# Editing an antibody Fv against a DUF2141 domain-containing protein

The target, a DUF2141 domain-containing protein: MKTRTLIFLLTVLVSFQTITAQKSKSNIAVTITNIDSADGTIKVGLYKQKENFLKQPYKALSIKAKKGKVHVVFENIQQGEYAISLYHDEDDNQKLNTIIGIPTEPYGTSNNAKGKFGPPKWEDAKFTLSDKNVEQSIQL

The starting Fv, numbered sequentially along each chain: VH: EVQLVQSGAEVKKPGASVKVSCKASGYTFSFFYIHWVRQAPGQGLEWIGGIHQYDDDTIYRRKFQGRVTMTADTSTSTVYMELSSLRSEDTAVYYCAREDNNTFAYWGQGTLVTVSS VL: DVQVTQSPSSLSASVGDRVTITCRSSQSLKDFFGFNQLSWYLHKPGKAPQLLIYEGSKRASGVPDRFSGSGSGTDFTLTISSLQPEDFATYYCMQGLNMRYTFGQGTKVEIK

Co-folded model of the target and the binder:
Amino acid sequence: MKTRTLIFLLTVLVSFQTITAQKSKSNIAVTITNIDSADGTIKVGLYKQKENFLKQPYKALSIKAKKGKVHVVFENIQQGEYAISLYHDEDDNQKLNTIIGIPTEPYGTSNNAKGKFGPPKWEDAKFTLSDKNVEQSIQL
Amino acid sequence: EVQLVQSGAEVKKPGASVKVSCKASGYTFSFFYIHWVRQAPGQGLEWIGGIHQYDDDTIYRRKFQGRVTMTADTSTSTVYMELSSLRSEDTAVYYCAREDNNTFAYWGQGTLVTVSS
Amino acid sequence: DVQVTQSPSSLSASVGDRVTITCRSSQSLKDFFGFNQLSWYLHKPGKAPQLLIYEGSKRASGVPDRFSGSGSGTDFTLTISSLQPEDFATYYCMQGLNMRYTFGQGTKVEIK
């Protein structure tokens, strides 16, 4: 191993590390539609991993409900795969109201994913955030 | 870079109104609440209300309901807060702030409003 | 309205001291997703407030790691591990449940 070869290898490693450390962040814009009541708030969860989907969001936002549609943004999100689940907490109780385990409040999911006999699946809800901003239109 | 720039200091008489502006830049104006927070001399911070510029939807603290009006002008990316029926206890520094994840990460420089006879 | 109460109202400290400030809420600040809707701000005369901690324990961008937040539900603590000259200020907690905000009364940290 000659001195010139070692210096070249170290230079490449440093350049590679700085390039990966400067990987861009992008925004996830969410338009929430078909809102039938101005009561309460809409709670929006951003999920990063399949095992946490519908259990523990990576980030969350709230917006005051309004009939029709509303808009929120998750700013400066690292590249990767994500999913969104949101619900209209009509009485602001911080709970998804249910009757015998069945949700009674409106909810929606990214890609408008739906479950046939249960909750929506990660594979249907997931989307990729790369070097460009993403828009999701989610119907309640 | 997100920036919020407010209008200059105001001196008003009791019973008058004041309108403070907050010009936003560096982000998509219509996607975020702008809130107003004040601090009277010797007092703590007090939230007044906020506006979401998409449809000028507002939320006001009950204490200020009926005296405060918030509006937005999307062509200039500017939010306005108007406080009417001013009294001496409305003397304060008024801040605008952009909400981010239910917190106030970006603030204007503040506007001193003095109410004196 | 959800109320938050800070303790102490003021304290005197020296550079290098460890400082703790508490914030108590009249009800749980955990939202549906399990996030604590509690943030901490630093405020100096003539300056805008500065966000330090959000969601009870997460440091905002650019905030030094001597600032830490802890607690959950109703009881929260801001800790400054080694007080610096620029840290003499008034500190506020704020609750943000349901997009309605309430500040604590403030804690003034003064030079001993």
């Amino acid at each position: 191993m000659k001195t010139r070869t070692l210096i070249f290898l170290l230079t490449v490693l440093v350049s590679f590390q700085t390039i990966t450390a400067q990987k861009s962040k992008s925004n996830i814009a969410v338009t929430i539609t078909n809102i039938d009541s101005a009561d309460g708030t809409i709670k929006v969860g951003l999920y990063k991993q399949k095992e946490n989907f519908l259990k523990q969001p990576y980030k969350a936002l709230s917006i005051k409900a309004k009939k029709g549609k509303v808009h929120v943004v998750f700013e400066n999100i690292q590249q990767g795969e994500y999913a969104i689940s949101l619900y209209h907490d009509e009485d602001d109780n911080q709970k998804l109201n249910t009757i015998i385990g069945i949700p009674t409040e409106p909810y929606g999911t990214s890609n408008n994913a739906k479950g046939k006999f249960g909750p929506p699946k990660w594979e249907d809800a997931k989307f990729t955030l790369s070097d460009k901003n993403v828009e999701q239109s989610i119907q309640l | 870079e997100v920036q919020l720039v407010q209008s200059g200091a105001e001196v008003k008489k009791p019973g008058a109104s004041v309108k403070v502006s907050c010009k936003a830049s560096g982000y998509t104006f219509s996607f975020f609440y702008i809130h107003w927070v004040r601090q009277a001399p010797g007092q703590g911070l007090e939230w007044i209300g906020g506006i979401h510029q998409y449809d000028d939807d507002t939320i006001y603290r009950r204490k200020f309901q009926g005296r405060v009006t918030m509006t937005a002008d999307t062509s200039t990316s500017t939010v306005y807060m108007e406080l009417s029926s001013l009294r001496s206890e409305d003397t304060a520094v008024y801040y605008c702030a952009r909400e981010d994840n239910n917190t106030f990460a970006y603030w204007g420089q503040g506007t001193l409003v003095t109410v004196s006879s | 309205d959800v109320q938050v109460t800070q303790s102490p109202s003021s304290l005197s400290a020296s550079v290098g001291d460890r400082v703790t400030i508490t914030c108590r809420s009249s009800q749980s600040l955990k939202d549906f997703f399990g996030f604590n809707q509690l943030s901490w701000y630093l405020h100096k005369p003539g300056k805008a407030p500065q966000l330090l901690i959000y969601e009870g324990s997460k440091r905002a961008s650019g905030v030094p790691d001597r600032f830490s937040g802890s607690g959950s539900g109703t009881d929260f603590t801001l800790t400054i591990s080694s007080l610096q000259p620029e840290d003499f200020a008034t500190y506020y907690c704020m609750q943000g449940l349901n997009m309605r905000y309430t500040f604590g009364q403030g804690t003034k940290v003064e030079i001993k």

Every structure and binding outcome here is a computational prediction, not an assay result.

## Heavy D57W/light F32M

Heavy D57 in CDR-H2 forms a salt bridge with target K64, while light F32 in CDR-L1 rests against target Y87, Q94, K95 and L96. Is a design with tryptophan and methionine in their places worse at binding than its parent, the starting Fv?

Result: No, they are predicted to be comparable, and the parent stays. Heavy W57 lies along target K64, A65 and K66, and light M32 exchanges target K95 for K43. New packing may offset the lost salt bridge, but the edits cannot be judged separately.

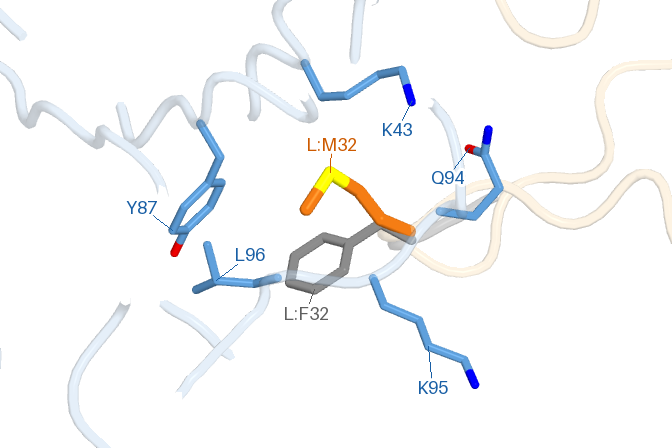
Light F32M, old side chain gray and new orange, with target K43, Y87, Q94, K95 and L96 in blue. Throughout, dashed lines are the polar contacts of just the one model drawn; a bond that most other predictions lack is treated as absent in the text.

## Heavy S30N/N102Q

Heavy S30 in CDR-H1 has no lasting contact with the target, and heavy N102 in CDR-H3 only grazes target S62. Would this pair of polar edits be worth keeping?

Result: Yes, predicted binding improves, and this design becomes the parent. Neither side chain gains a contact, but backbone hydrogen bonds appear from heavy T58 to target K64 and from light F32 to target Q94. The benefit may be indirect, and neither edit can claim it alone.

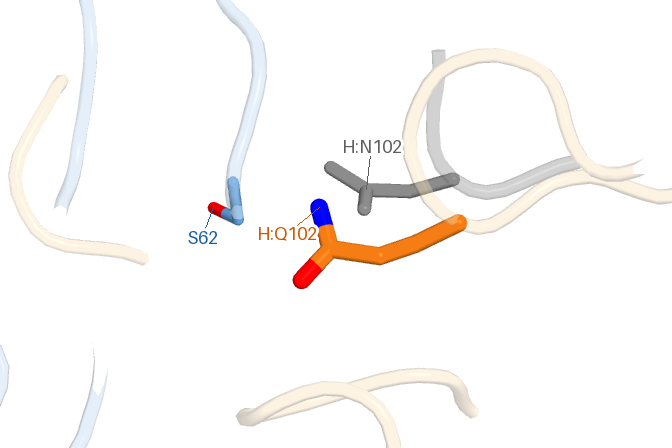
Heavy N102Q beside target S62.

## Heavy N101W/light F33W

Heavy N101 in CDR-H3 hydrogen-bonds to the backbone of target A60 and touches L61. Light F33 in CDR-L1 nestles among target K43, V44, G45, P57, A60 and Y87. Is tryptophan at both positions likely to harm binding?

Result: Yes, the predicted harm is large, so the parent stays. The Fv can no longer be placed reliably on the target. Perhaps one or both indole rings are too bulky.

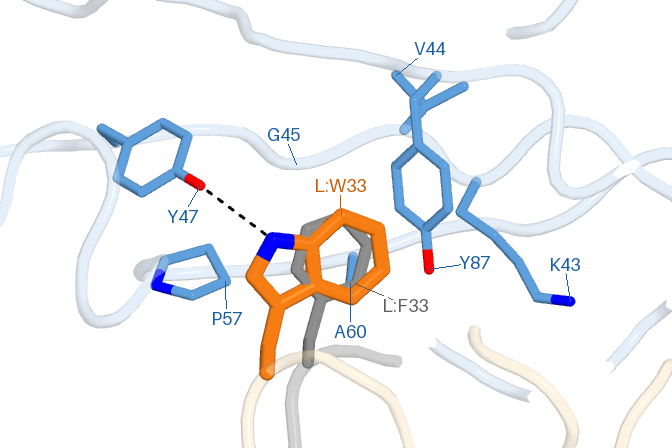
Light F33W with target K43, V44, G45, Y47, P57, A60 and Y87.

## Heavy Q102L

Heavy Q102 just brushes target S62. Is a design with nonpolar leucine here worse at binding than the parent?

Result: No, the two are comparable in the prediction, and glutamine remains. Heavy L102 sits more firmly against target S62, but a small polar serine probably offers leucine little reward.

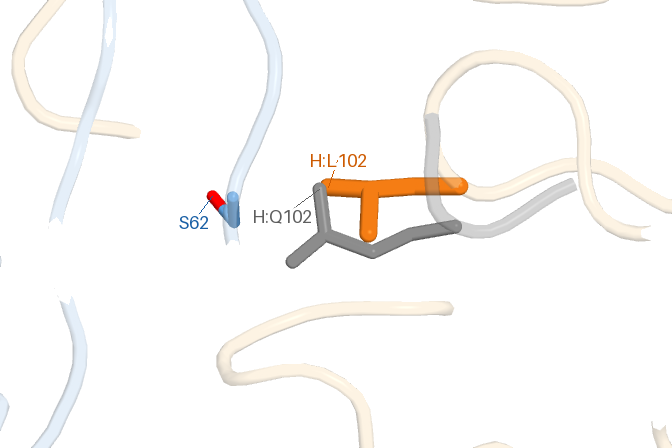
Heavy Q102L beside target S62.

## Heavy Y33V

Heavy Y33 in CDR-H1 leans on target I63 and hydrogen-bonds to the backbone of target K64. If valine were adopted, would it be worth keeping?

Result: No, predicted binding declines sharply, and tyrosine stays. No dependable bound arrangement emerges. Short and lacking a hydroxyl, valine presumably loses both the ring's reach and the hydrogen bond.

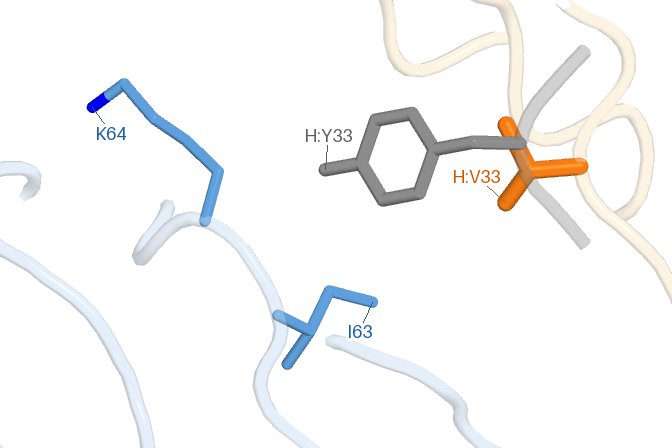
Heavy Y33V with target I63 and K64.

## Light N98Y

Light N98 in CDR-L3 hydrogen-bonds to target K43 and Q94 and touches D92. Is replacing its amide with tyrosine's ring likely to be harmful?

Result: No, it is predicted to help, and this design becomes the parent. Light Y98 gives up those contacts to lie against target Q94, while light F32 gains contact with target D89. Aromatic packing may be worth more here than hydrogen bonds that water could also supply.

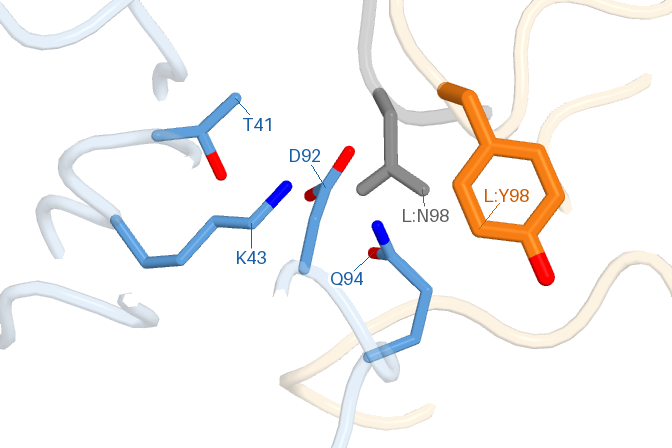
Light N98Y with target T41, K43, D92 and Q94.

## Heavy D100R

Heavy D100 in CDR-H3 sits near target E75, and both are negatively charged. Is a design with positive arginine here worse at binding than the parent?

Result: Yes, it is predicted to be far worse, and aspartate stays. With no trustworthy placement, there are no new contacts to inspect. Heavy R98 already pairs with target E75, so a second long, positive side chain may crowd the site.

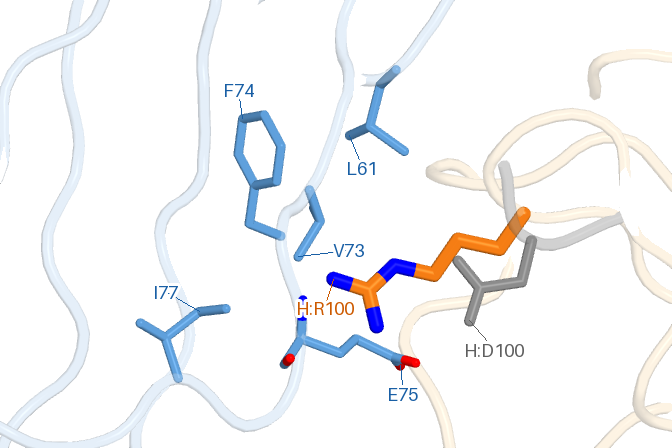
Heavy D100R, laid onto the parent's pose, with target L61, V73, F74, E75 and I77.

## Heavy N101E/light Y98N

Heavy N101 meets target L61 and the backbone of A60, while light Y98 rests on target Q94. Would glutamate at the first position and a return to asparagine at the second be worth keeping?

Result: No, computed binding declines, and the parent stands. Heavy E101 trades the backbone hydrogen bond for a salt bridge to target K59. Light N98 recovers its hydrogen bonds, but light F32 loses target K43 and D89. Since light N98Y helps on its own, undoing it is the likelier cause.

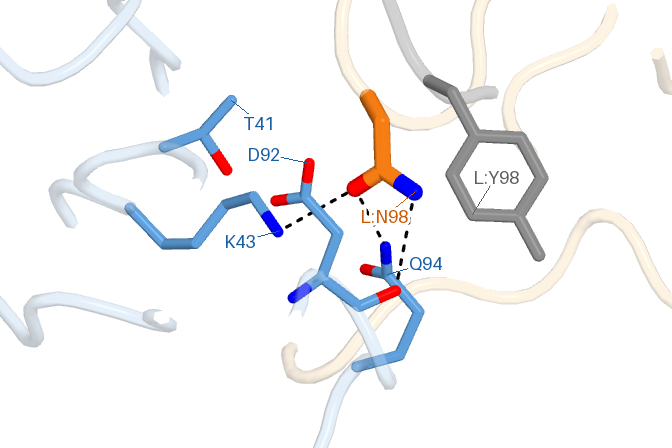
Light Y98N with target T41, K43, D92 and Q94.

## Heavy F29Y

Heavy F29 in CDR-H1 makes no consistent contact with the target. Is adding a hydroxyl to its ring likely to harm binding?

Result: No, a benefit is predicted, and this design becomes the parent. Heavy Y29 settles against target N27, A29, V73 and N133 and hydrogen-bonds to E135. The hydroxyl plausibly anchors the ring on these residues. Heavy F31 and H52 also gain contacts, although heavy Y54 loses its hydrogen bond to target H71, and heavy D55 its salt bridge to target K66.

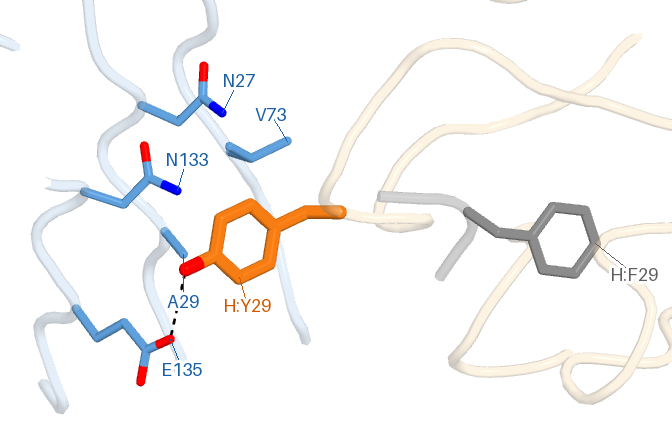
Heavy F29Y, with the old binder laid onto the new pose, beside target N27, A29, V73, N133 and E135.

## Heavy R98H

Heavy R98 in CDR-H3 forms a salt bridge with target E75. Is a design with the shorter, mostly neutral histidine worse at binding?

Result: No, modelled binding is comparable, and the parent keeps arginine. Heavy H98 hydrogen-bonds to target E75, while heavy F32 loses contact with target V73 and E75. A polar partner may be enough for this glutamate.

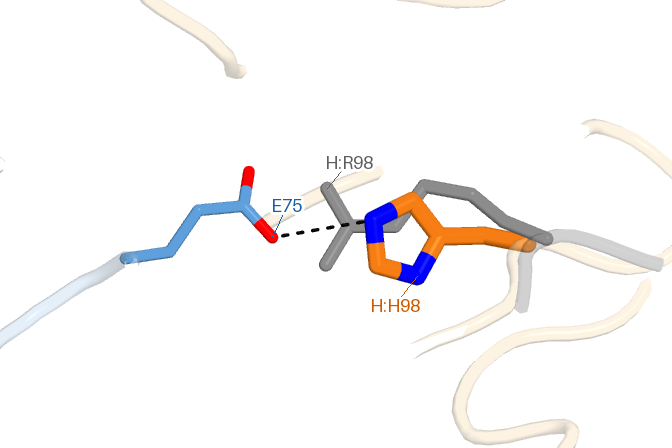
Heavy R98H beside target E75.

## Heavy Y54Q

Heavy Y54 in CDR-H2 lies against target H71. If glutamine were adopted, would it be worth keeping?

Result: Not especially; predicted binding barely changes, and tyrosine remains. Heavy Q54 touches the same histidine, suggesting that this contact needs no ring.

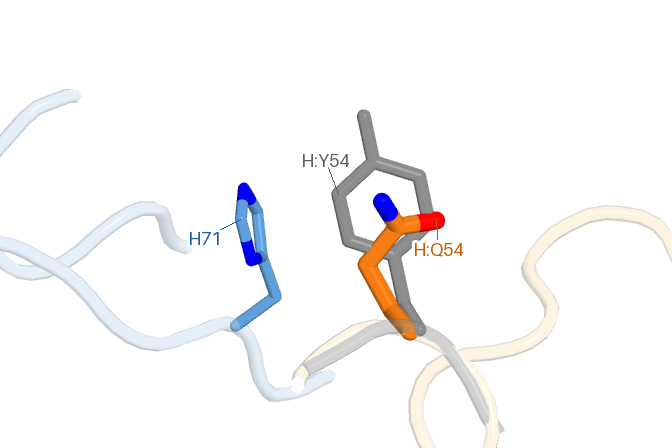
Heavy Y54Q beside target H71.

## Light F35W

Light F35 in CDR-L1 rests on target P57 and A60. Is the larger tryptophan likely to be harmful?

Result: No, it is expected to be neutral, and the parent stays. Light W35 keeps both contacts and reaches target K59, while light F33 loses target Y87. The gain and loss may cancel.

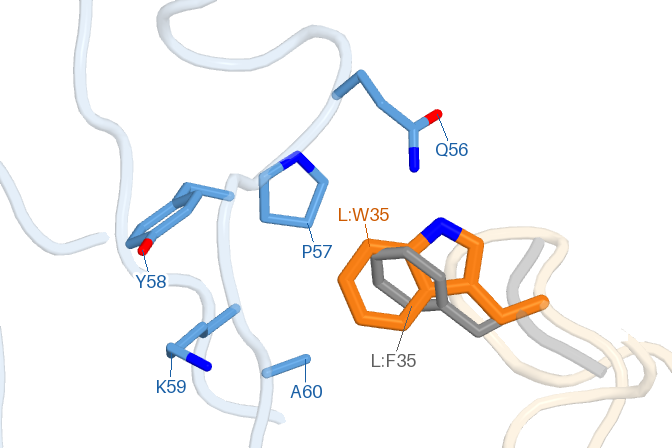
Light F35W with target Q56, P57, Y58, K59 and A60.

## Heavy F31Y/N101E

Heavy F31 in CDR-H1 covers target A29, H71, V72 and V73. Heavy N101 touches target A60 and L61, hydrogen-bonding to the former's backbone. Is a design with tyrosine and glutamate here worse at binding than the parent?

Result: No, they are predicted to be about equal, and neither edit is kept. Heavy Y31 covers the same residues, with no hydrogen bond to the target. Heavy E101 swaps the old contacts for a salt bridge to target K59, and heavy D100 comes near the like-charged target E75. These exchanges may roughly balance.

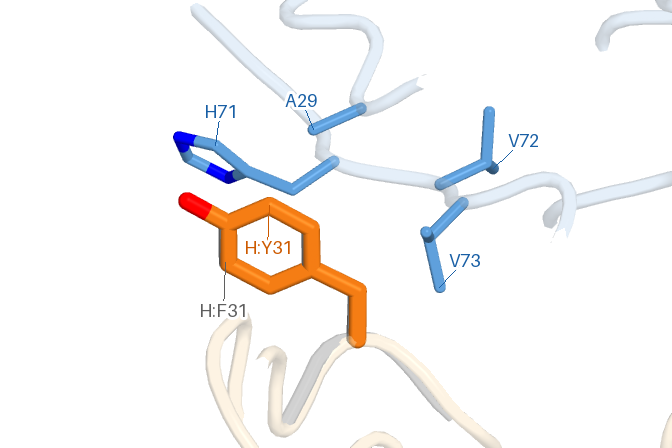
Heavy F31Y with target A29, H71, V72 and V73.

## Heavy N101V

Heavy N101 still touches target A60 and L61 and makes its backbone hydrogen bond. Would valine, with no polar group on its side chain, be worth keeping?

Result: Not especially; computed binding hardly moves, and asparagine stays. Heavy V101 touches only target L61, and heavy D100 again approaches target E75. The hydrogen bond appears dispensable.

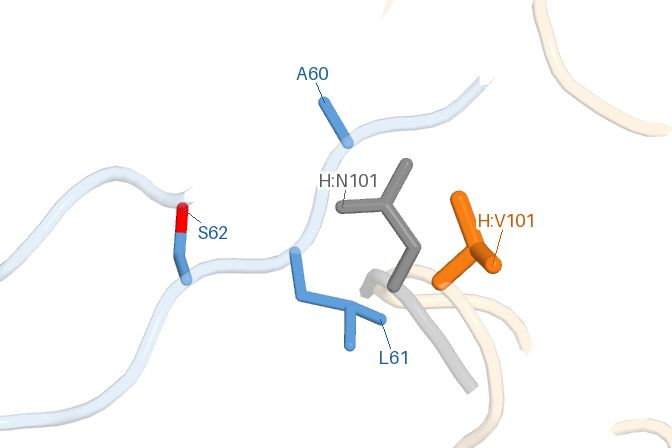
Heavy N101V with target A60, L61 and S62.

## Heavy F29Y/S30N/N102Q with light N98Y

The best design carries these edits. It is predicted to bind far better than the starting Fv, with a confidently modelled interface.

Its sequence: VH: EVQLVQSGAEVKKPGASVKVSCKASGYTYNFFYIHWVRQAPGQGLEWIGGIHQYDDDTIYRRKFQGRVTMTADTSTSTVYMELSSLRSEDTAVYYCAREDNQTFAYWGQGTLVTVSS VL: DVQVTQSPSSLSASVGDRVTITCRSSQSLKDFFGFNQLSWYLHKPGKAPQLLIYEGSKRASGVPDRFSGSGSGTDFTLTISSLQPEDFATYYCMQGLYMRYTFGQGTKVEIK

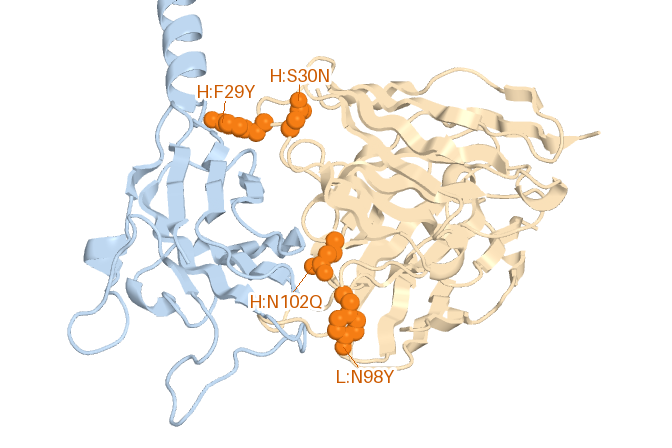
The whole final complex, target pale blue and binder pale orange, with side chains that differ from the start as orange spheres.

So what does this target want from a binder? The predictions favor aromatic side chains spread across its strands and adjoining loops. Tyrosine suits heavy 29 and 33, where it both packs and hydrogen-bonds, and light 98, against target Q94. Phenylalanines at heavy 31 and light 32 and 33 supply broad packing, though none is tested alone. Heavy N30 and Q102 are favored as a pair, for reasons their own contacts leave unexplained.

The predictions allow more freedom elsewhere: arginine or histidine at heavy 98, tyrosine or glutamine at heavy 54, asparagine or valine at heavy 101, glutamine or leucine at heavy 102, and phenylalanine or tryptophan at light 35. They argue against valine at heavy 33, arginine at heavy 100, asparagine at light 98, and tryptophan at heavy 101 and light 33 together.